Nanobody substitutions against a bacterial RNA-binding S4 domain-containing protein

Target, RNA-binding S4 domain-containing protein: MAKVFQLAREDIRLDALLKEAGIASSGGEAKHLIQSGQVRVDGAVELRRSTRLGPGMTVRVGPHELRLAGPPASPTP

Starting nanobody, numbered sequentially along its chain: QVQLVESGGGLVQAEGSLRLSCLVSGDTFSDSYLGWYRQAPGKQREFVARINPGGSTNYADSVRGRFTISKDNSKKTLYLQMGSLQPEDTAVYYCRLGSSGVYWGQGTQVTVSS

A model of the two together, with the target as the first chain:
Amino acid sequence: MAKVFQLAREDIRLDALLKEAGIASSGGEAKHLIQSGQVRVDGAVELRRSTRLGPGMTVRVGPHELRLAGPPASPTP
Amino acid sequence: QVQLVESGGGLVQAEGSLRLSCLVSGDTFSDSYLGWYRQAPGKQREFVARINPGGSTNYADSVRGRFTISKDNSKKTLYLQMGSLQPEDTAVYYCRLGSSGVYWGQGTQVTVSS
């Protein structure tokens, strides 16, 4: 069952996502997971750690599945 | 410099069809995550459809089976074929390109009358 990851802003780097979700403990671990082909974005392997992800995208790493939800409402009324 | 320009919006009757285009200028297209989002008045921008660099597609549940996303790498153009349109589909539609940066178009209005 996919866990919802709440975005703090409109996008996030893939490596930052893995760190903020607790899947990787460091940037180096995130890089390794990504570049060794263990990360899928919307079902396809993604090797680029700097890829920017946005709302509605799904990320899978081993047993972990994340669905990205959009950021909180804008500060302007 | 990456620029995205949407076109093809307009007024259409319910059950009608419309095809949106998004022309991308700049260095990146074929290796990017390309998608459509929409924002109705008073609502948050929501995901509609996405096509990955490898060609895999994903759709919001609300449009699955009615909308088709596609792209033409040689023309650097992203498309959204919208069928069986309903008044609830009324929104400003934005194209999005995601790579090491994120780029948005200015939006095109789609209005579906009952």

All structures and binding effects described here are predicted by computation, and none has been measured.

Trial 1. What does S100D+V102P do to the starting design? Both positions lie in the binder's CDR3 loop. The starting design has no reliable placement on the target, so neither residue has known contacts. Prediction: The variant ranks lower, and the start remains the best design so far. The variant cannot be placed reliably either, which leaves no contacts to explain the difference.

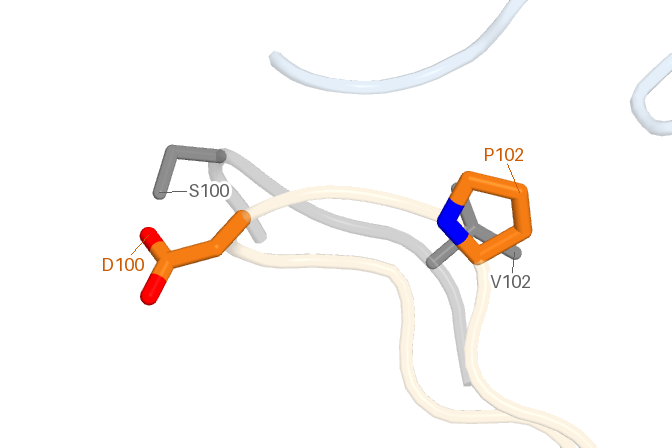
Close-up of S100D+V102P in overlaid models, with old side chains gray, new ones orange, and no target residue (blue in other close-ups) near enough to draw. Here and below, any dashes link polar atoms that lie close in one sampled model; the text counts only contacts that most of the models share.

Trial 2. How does R50Y+N52R, in CDR2, compare with the start? Neither original residue has a defined partner on the target. Prediction: The pair scores above the start and is carried forward. Binder Y50 hydrogen-bonds to target D42 and rests against target D42 and M57. Binder R52 hydrogen-bonds to the backbone of target V41 and V45 and contacts target A44. Tyrosine plausibly suits a patch where an acid sits beside a methionine, but either substitution could be responsible.

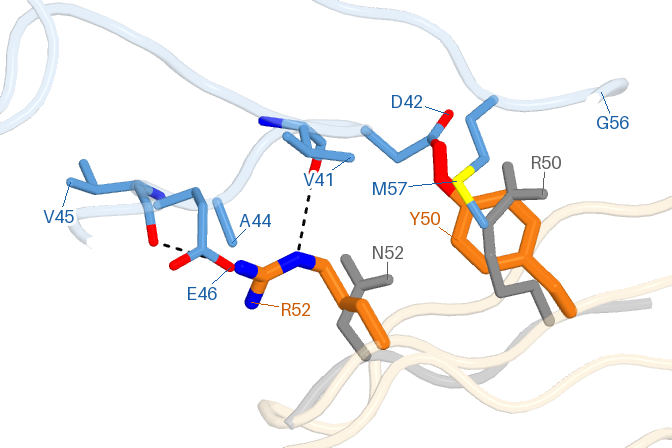
R50Y+N52R with target V41, D42, A44, V45 and M57.

Trial 3. What follows from Y50R+V102R? In the best design so far, binder Y50 engages target D42 and M57, while V102 in CDR3 lies against target D11 and R52. Prediction: The modelled interaction gets much weaker, and the binder loses its defined placement. Restoring arginine at position 50 removes the aromatic ring, and arginine at 102 might be repelled by target R52. The two effects cannot be separated here.

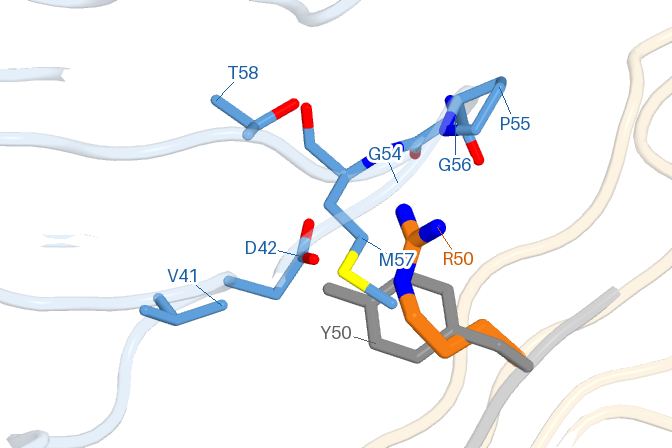
Y50R overlaid on the earlier pose, near target V41, D42 and M57.

Trial 4. What is the effect of N58T? This CDR2 asparagine donates a hydrogen bond to the backbone of target G56. Prediction: N58T ranks higher and joins R50Y+N52R in the best design so far. The threonine only grazes target D42. Elsewhere, binder F47 loses its packing against target P55, and binder W104 loses its hydrogen bond to target E10. These contact changes do not explain the gain.

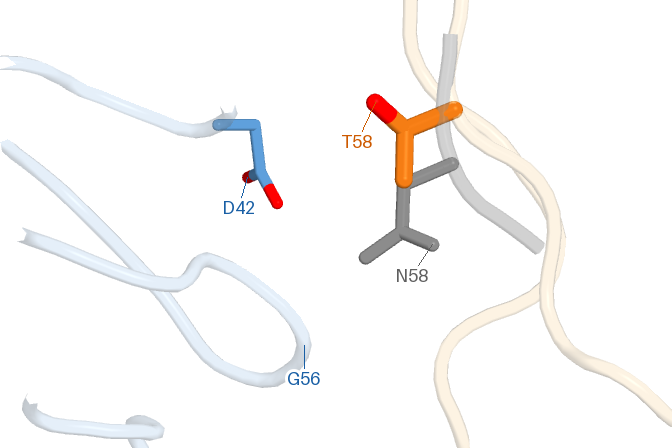
N58T beside target D42 and G56.

Trial 5. How does the design respond to D31P+Y33K in CDR1? The backbone of binder D31 hydrogen-bonds to target R48. Binder Y33 nestles among target V41, E46, T51 and M57 and hydrogen-bonds to that glutamate. Prediction: This variant scores far below the best design so far and has no dependable binding position. Lysine is probably a poor stand-in for a broad ring, and proline may distort the loop, though neither is tested alone.

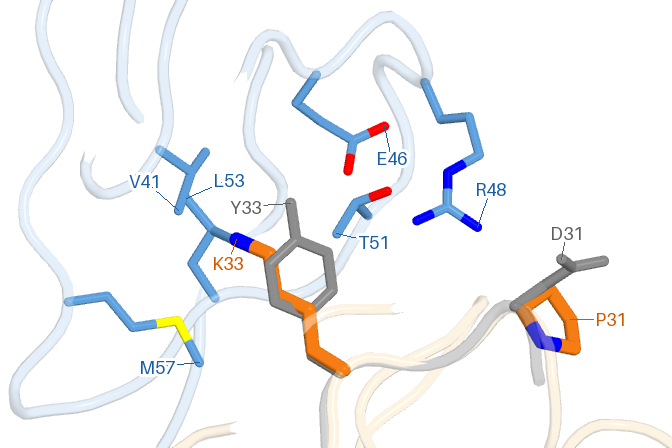
D31P+Y33K overlaid on the earlier pose, with target V41, E46, R48, T51 and M57.

Trial 6. What happens with D31R+Y50L? Binder D31 meets target R48 through its own backbone, and binder Y50 covers target D42 and M57, hydrogen-bonding to the aspartate. Prediction: The pair ranks far lower, with no trustworthy model of the complex. Leucine is hydrophobic but has no hydroxyl to offer target D42, while the new arginine would put positive charge near target R48. Either could contribute.

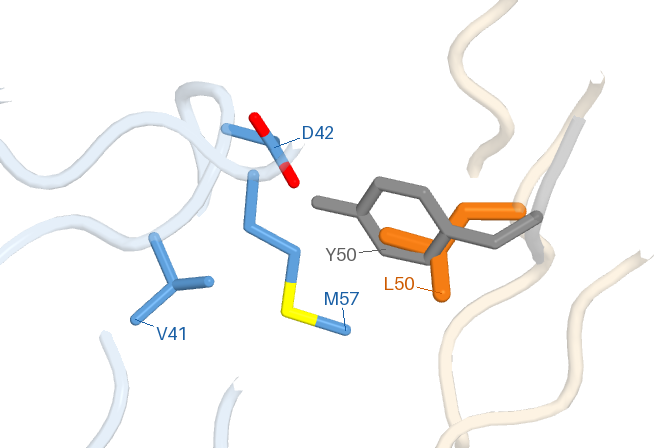
Y50L with target V41, D42 and M57.

Trial 7. What do two aromatic residues in CDR3, S100F+G101Y, change? Binder S100 makes a backbone hydrogen bond to target R52, which binder G101 only brushes. Prediction: The modelled interaction becomes far weaker, and where the binder sits is no longer clear. The rings may crowd this part of the interface, or the loop may need a backbone shape that glycine adopts easily.

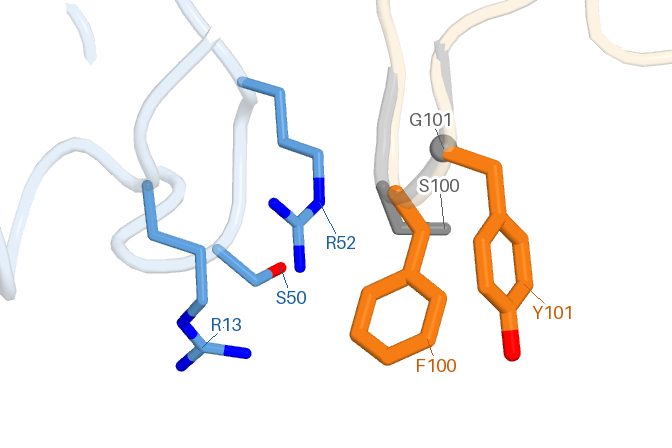
S100F+G101Y with target R13, S50 and R52.

Trial 8. How does S100V fare on its own? It replaces the small polar side chain of the CDR3 residue whose backbone bonds to target R52. Prediction: S100V scores below the best design so far. The backbone hydrogen bond survives, so the contacts do not account for the drop. One possibility is that a branched, nonpolar side chain fits poorly in these polar surroundings.

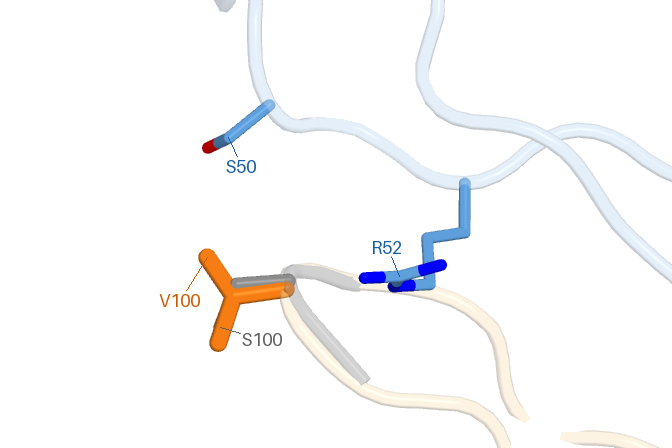
S100V beside target S50 and R52.

Trial 9. Where does D31R+Y50A rank? The substitutions fall on the CDR1 residue whose backbone bonds to target R48 and the CDR2 tyrosine that contacts target D42 and M57. Prediction: It ranks far lower, and the binder finds no settled position. Alanine can supply neither the ring's surface nor its hydrogen bond, which is a likely cost. As in trial 6, however, D31R may share the responsibility.

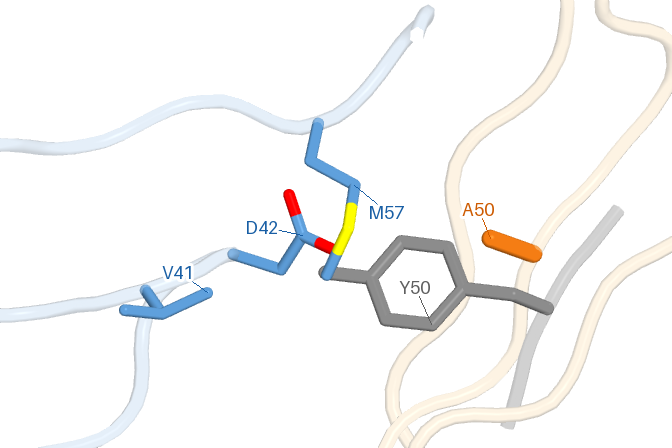
Y50A with target V41, D42 and M57.

Trial 10. What comes of introducing two leucines, Y33L+R96L? Binder Y33 contacts target V41, E46, T51 and M57, and R96 in CDR3 hydrogen-bonds to the backbone of target R52. Prediction: A much weaker modelled interaction results, with no reliable contacts to inspect. A leucine side chain cannot make the hydrogen bond of either original residue, so hydrophobic character alone seems insufficient at one or both positions.

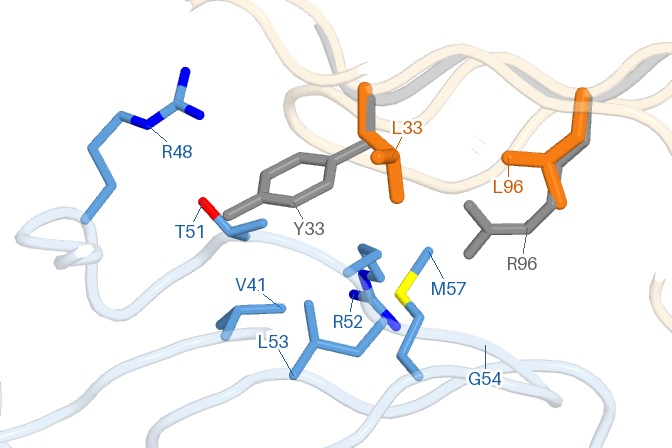
Y33L+R96L overlaid on the earlier pose, with target V41, T51, R52, L53 and M57.

Trial 11. What does P53A do? This proline in the binder's CDR2 makes only glancing contact with target R48. Prediction: The variant scores far below the best design so far, and its placement becomes uncertain. So light a contact does not explain so large a loss. Proline restricts the backbone, and it may hold CDR2 in a shape that presents binder Y50 and R52 to the target.

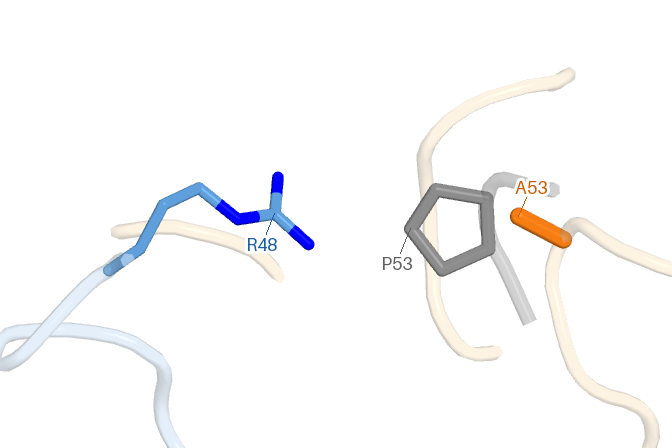
P53A near target R48.

Trial 12. How does exchanging one ring for another, Y33H, affect the design? Binder Y33 lies against target V41, T51 and M57 as well as target E46, its hydrogen-bond partner. Prediction: Y33H ranks far lower and yields no well-defined complex. Since this is a single substitution, it shows that position 33 itself matters. Histidine is shorter and more polar than tyrosine, and probably cannot both cover the nonpolar patch and reach the glutamate.

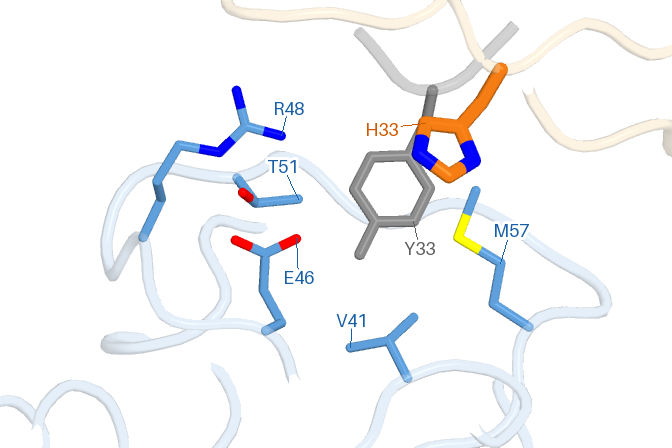
Y33H among target V41, E46, R48, T51 and M57.

Trial 13. What is the result of the charge reversal R96D? In CDR3, binder R96 extends to the backbone of target R52 and hydrogen-bonds to it. Prediction: The modelled interaction weakens sharply, leaving no credible binding arrangement. Aspartate is much shorter and normally cannot donate a hydrogen bond to a backbone carbonyl. Its negative charge might also be unfavorable near target D11.

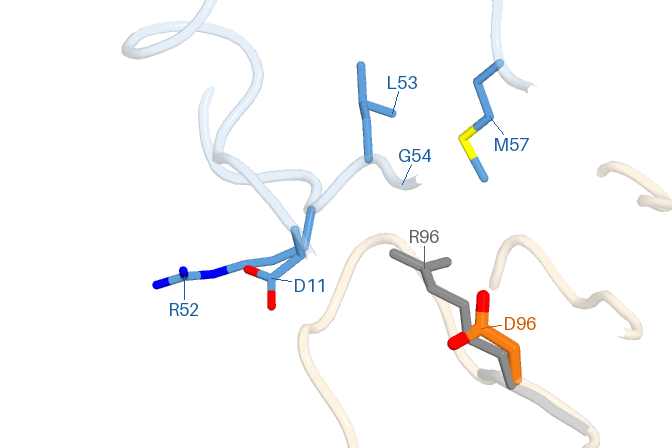
R96D overlaid on the earlier pose, with target D11, R52, L53 and G54.

Trial 14. How does Y50F+R96G compare? Binder Y50 packs against target D42 and M57 and hydrogen-bonds to the former, while binder R96 bonds to the backbone of target R52. Prediction: The pair scores far below the best design so far and cannot be positioned with confidence. Phenylalanine lacks only the hydroxyl, whereas glycine removes a whole side chain. Given trial 13, R96G could be enough to cause the loss, so the value of the hydroxyl remains open.

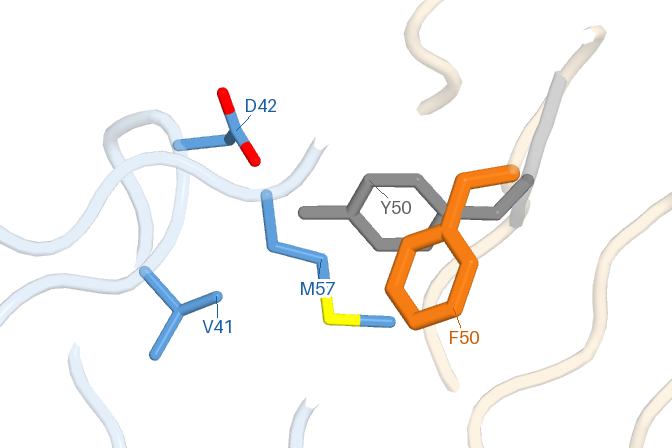
Y50F overlaid on the earlier pose, with target V41, D42 and M57.

Trial 15. What happens when Y50D is the only substitution? The CDR2 tyrosine it replaces spans target D42 and M57. Prediction: The design ranks far lower, with no convincing placement on the target. Aspartate gives up the ring and would face another acid in target D42. Lost packing and charge repulsion are both plausible causes, and a preference for tyrosine fits every variant tried at this position.

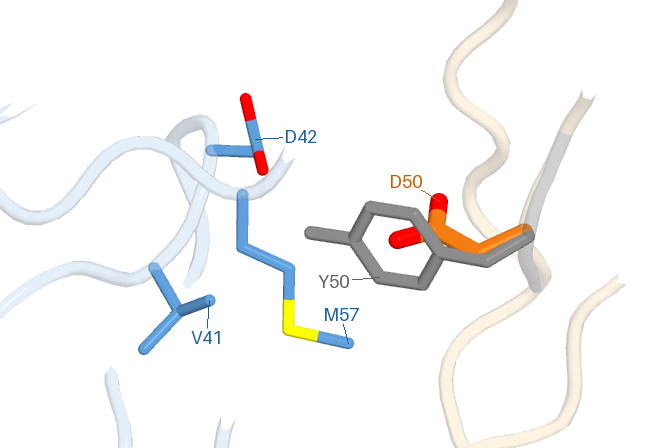
Y50D overlaid on the earlier pose, with target V41, D42 and M57.

Trial 16. What does S56G+S100D bring? Binder S56 in CDR2 has no consistent contact with the target, and binder S100 in CDR3 bonds through its backbone to target R52. Prediction: The modelled interaction gets much stronger, and both substitutions are carried forward. Binder D100 keeps the backbone bond and adds a hydrogen bond to target S50, while binder G56 still has no regular partner. Binder Y33 also gains packing against target L53, and binder T58 against target D42. An acid plausibly suits the neighborhood of a serine and an arginine, but glycine may help by letting CDR2 adjust, so the credit belongs to the pair.

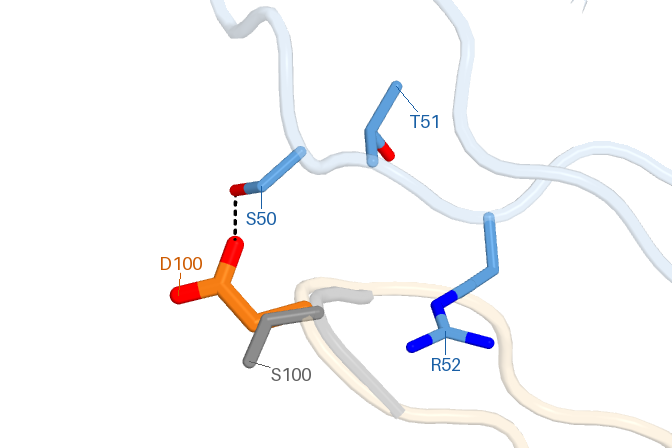
S100D with target S50, T51 and R52.

Trial 17. What difference does G54N make? In the best design so far, this CDR2 glycine makes no lasting contact with the target. Prediction: The variant ranks about level, and the substitution is not kept. The new asparagine just skims target A44. The position appears to lie at the edge of the interface, where there is room for this side chain but little for it to do.

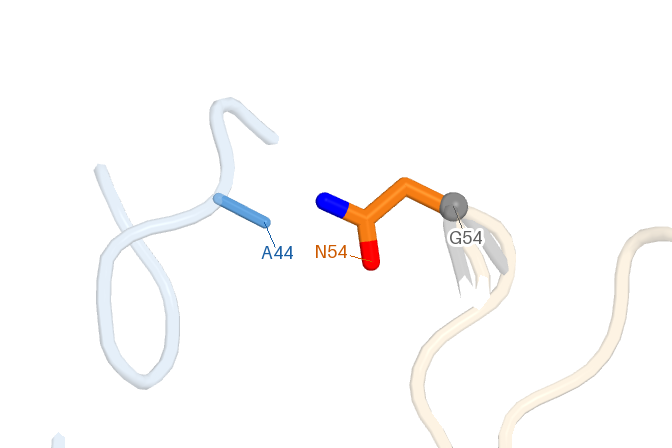
G54N near target A44.

Trial 18. How does V102P affect the best design so far? Binder V102, in CDR3, rests against target D11. Prediction: V102P scores far below it, and the binder no longer has a clear position. Proline removes a backbone NH and limits the chain's angles, which may disturb the nearby CDR3 contacts. This substitution could also explain the loss in trial 1, where it accompanies S100D, although the surrounding sequence differs there.

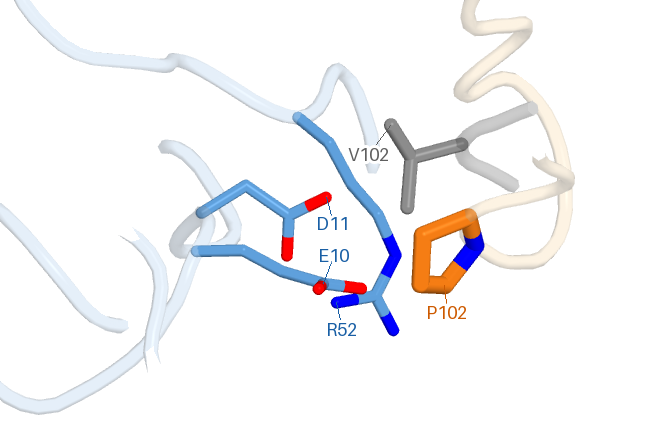
V102P with target E10, D11 and R52.

The best design overall comes from trial 16 and carries R50Y+N52R+S56G+N58T+S100D. It ranks far higher than the start, and its interface is predicted with confidence.

Final sequence: QVQLVESGGGLVQAEGSLRLSCLVSGDTFSDSYLGWYRQAPGKQREFVAYIRPGGGTTYADSVRGRFTISKDNSKKTLYLQMGSLQPEDTAVYYCRLGSDGVYWGQGTQVTVSS

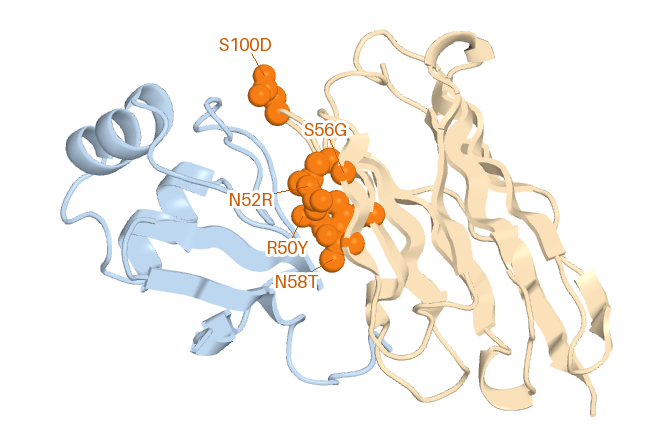
The whole final complex, with the target pale blue, the binder pale orange, and side chains that differ from the start as orange spheres.

Against this target, the predictions favor tyrosines at binder positions 33 and 50, each combining ring packing with a hydrogen bond to an acid. Y33 covers target V41, T51, L53 and M57 and bonds to target E46. Y50 lies on target M57 and bonds to target D42. In the final model, that aspartate also forms a salt bridge with binder R52 and touches binder T58, where threonine is preferred to asparagine.

In CDR3, the predictions favor a long hydrogen-bond donor at 96, a small polar residue at 100 and valine at 102, against target D11. Binder R96 and the backbones of binder S99 and D100 all hydrogen-bond to target R52. Aspartate at 100 also reaches target S50, and is favored together with glycine at binder position 56.

Other contacts complete the modelled interface, although none is tested in isolation. The backbone of binder D31 bonds to target R48. In the binder's framework, Y37 and F47 meet target P55, Q44 meets target A73, and R45 and W104 engage target E10.

The predictions argue against histidine at binder position 33, aspartate at 50 or 96, valine at 100, proline at 102, and alanine in place of P53, despite that proline's slight contact. With less certainty, because the substitutions come in pairs, they also disfavor aromatic residues at 100 and 101 and the other replacements tried for binder D31, Y33, Y50 and R96.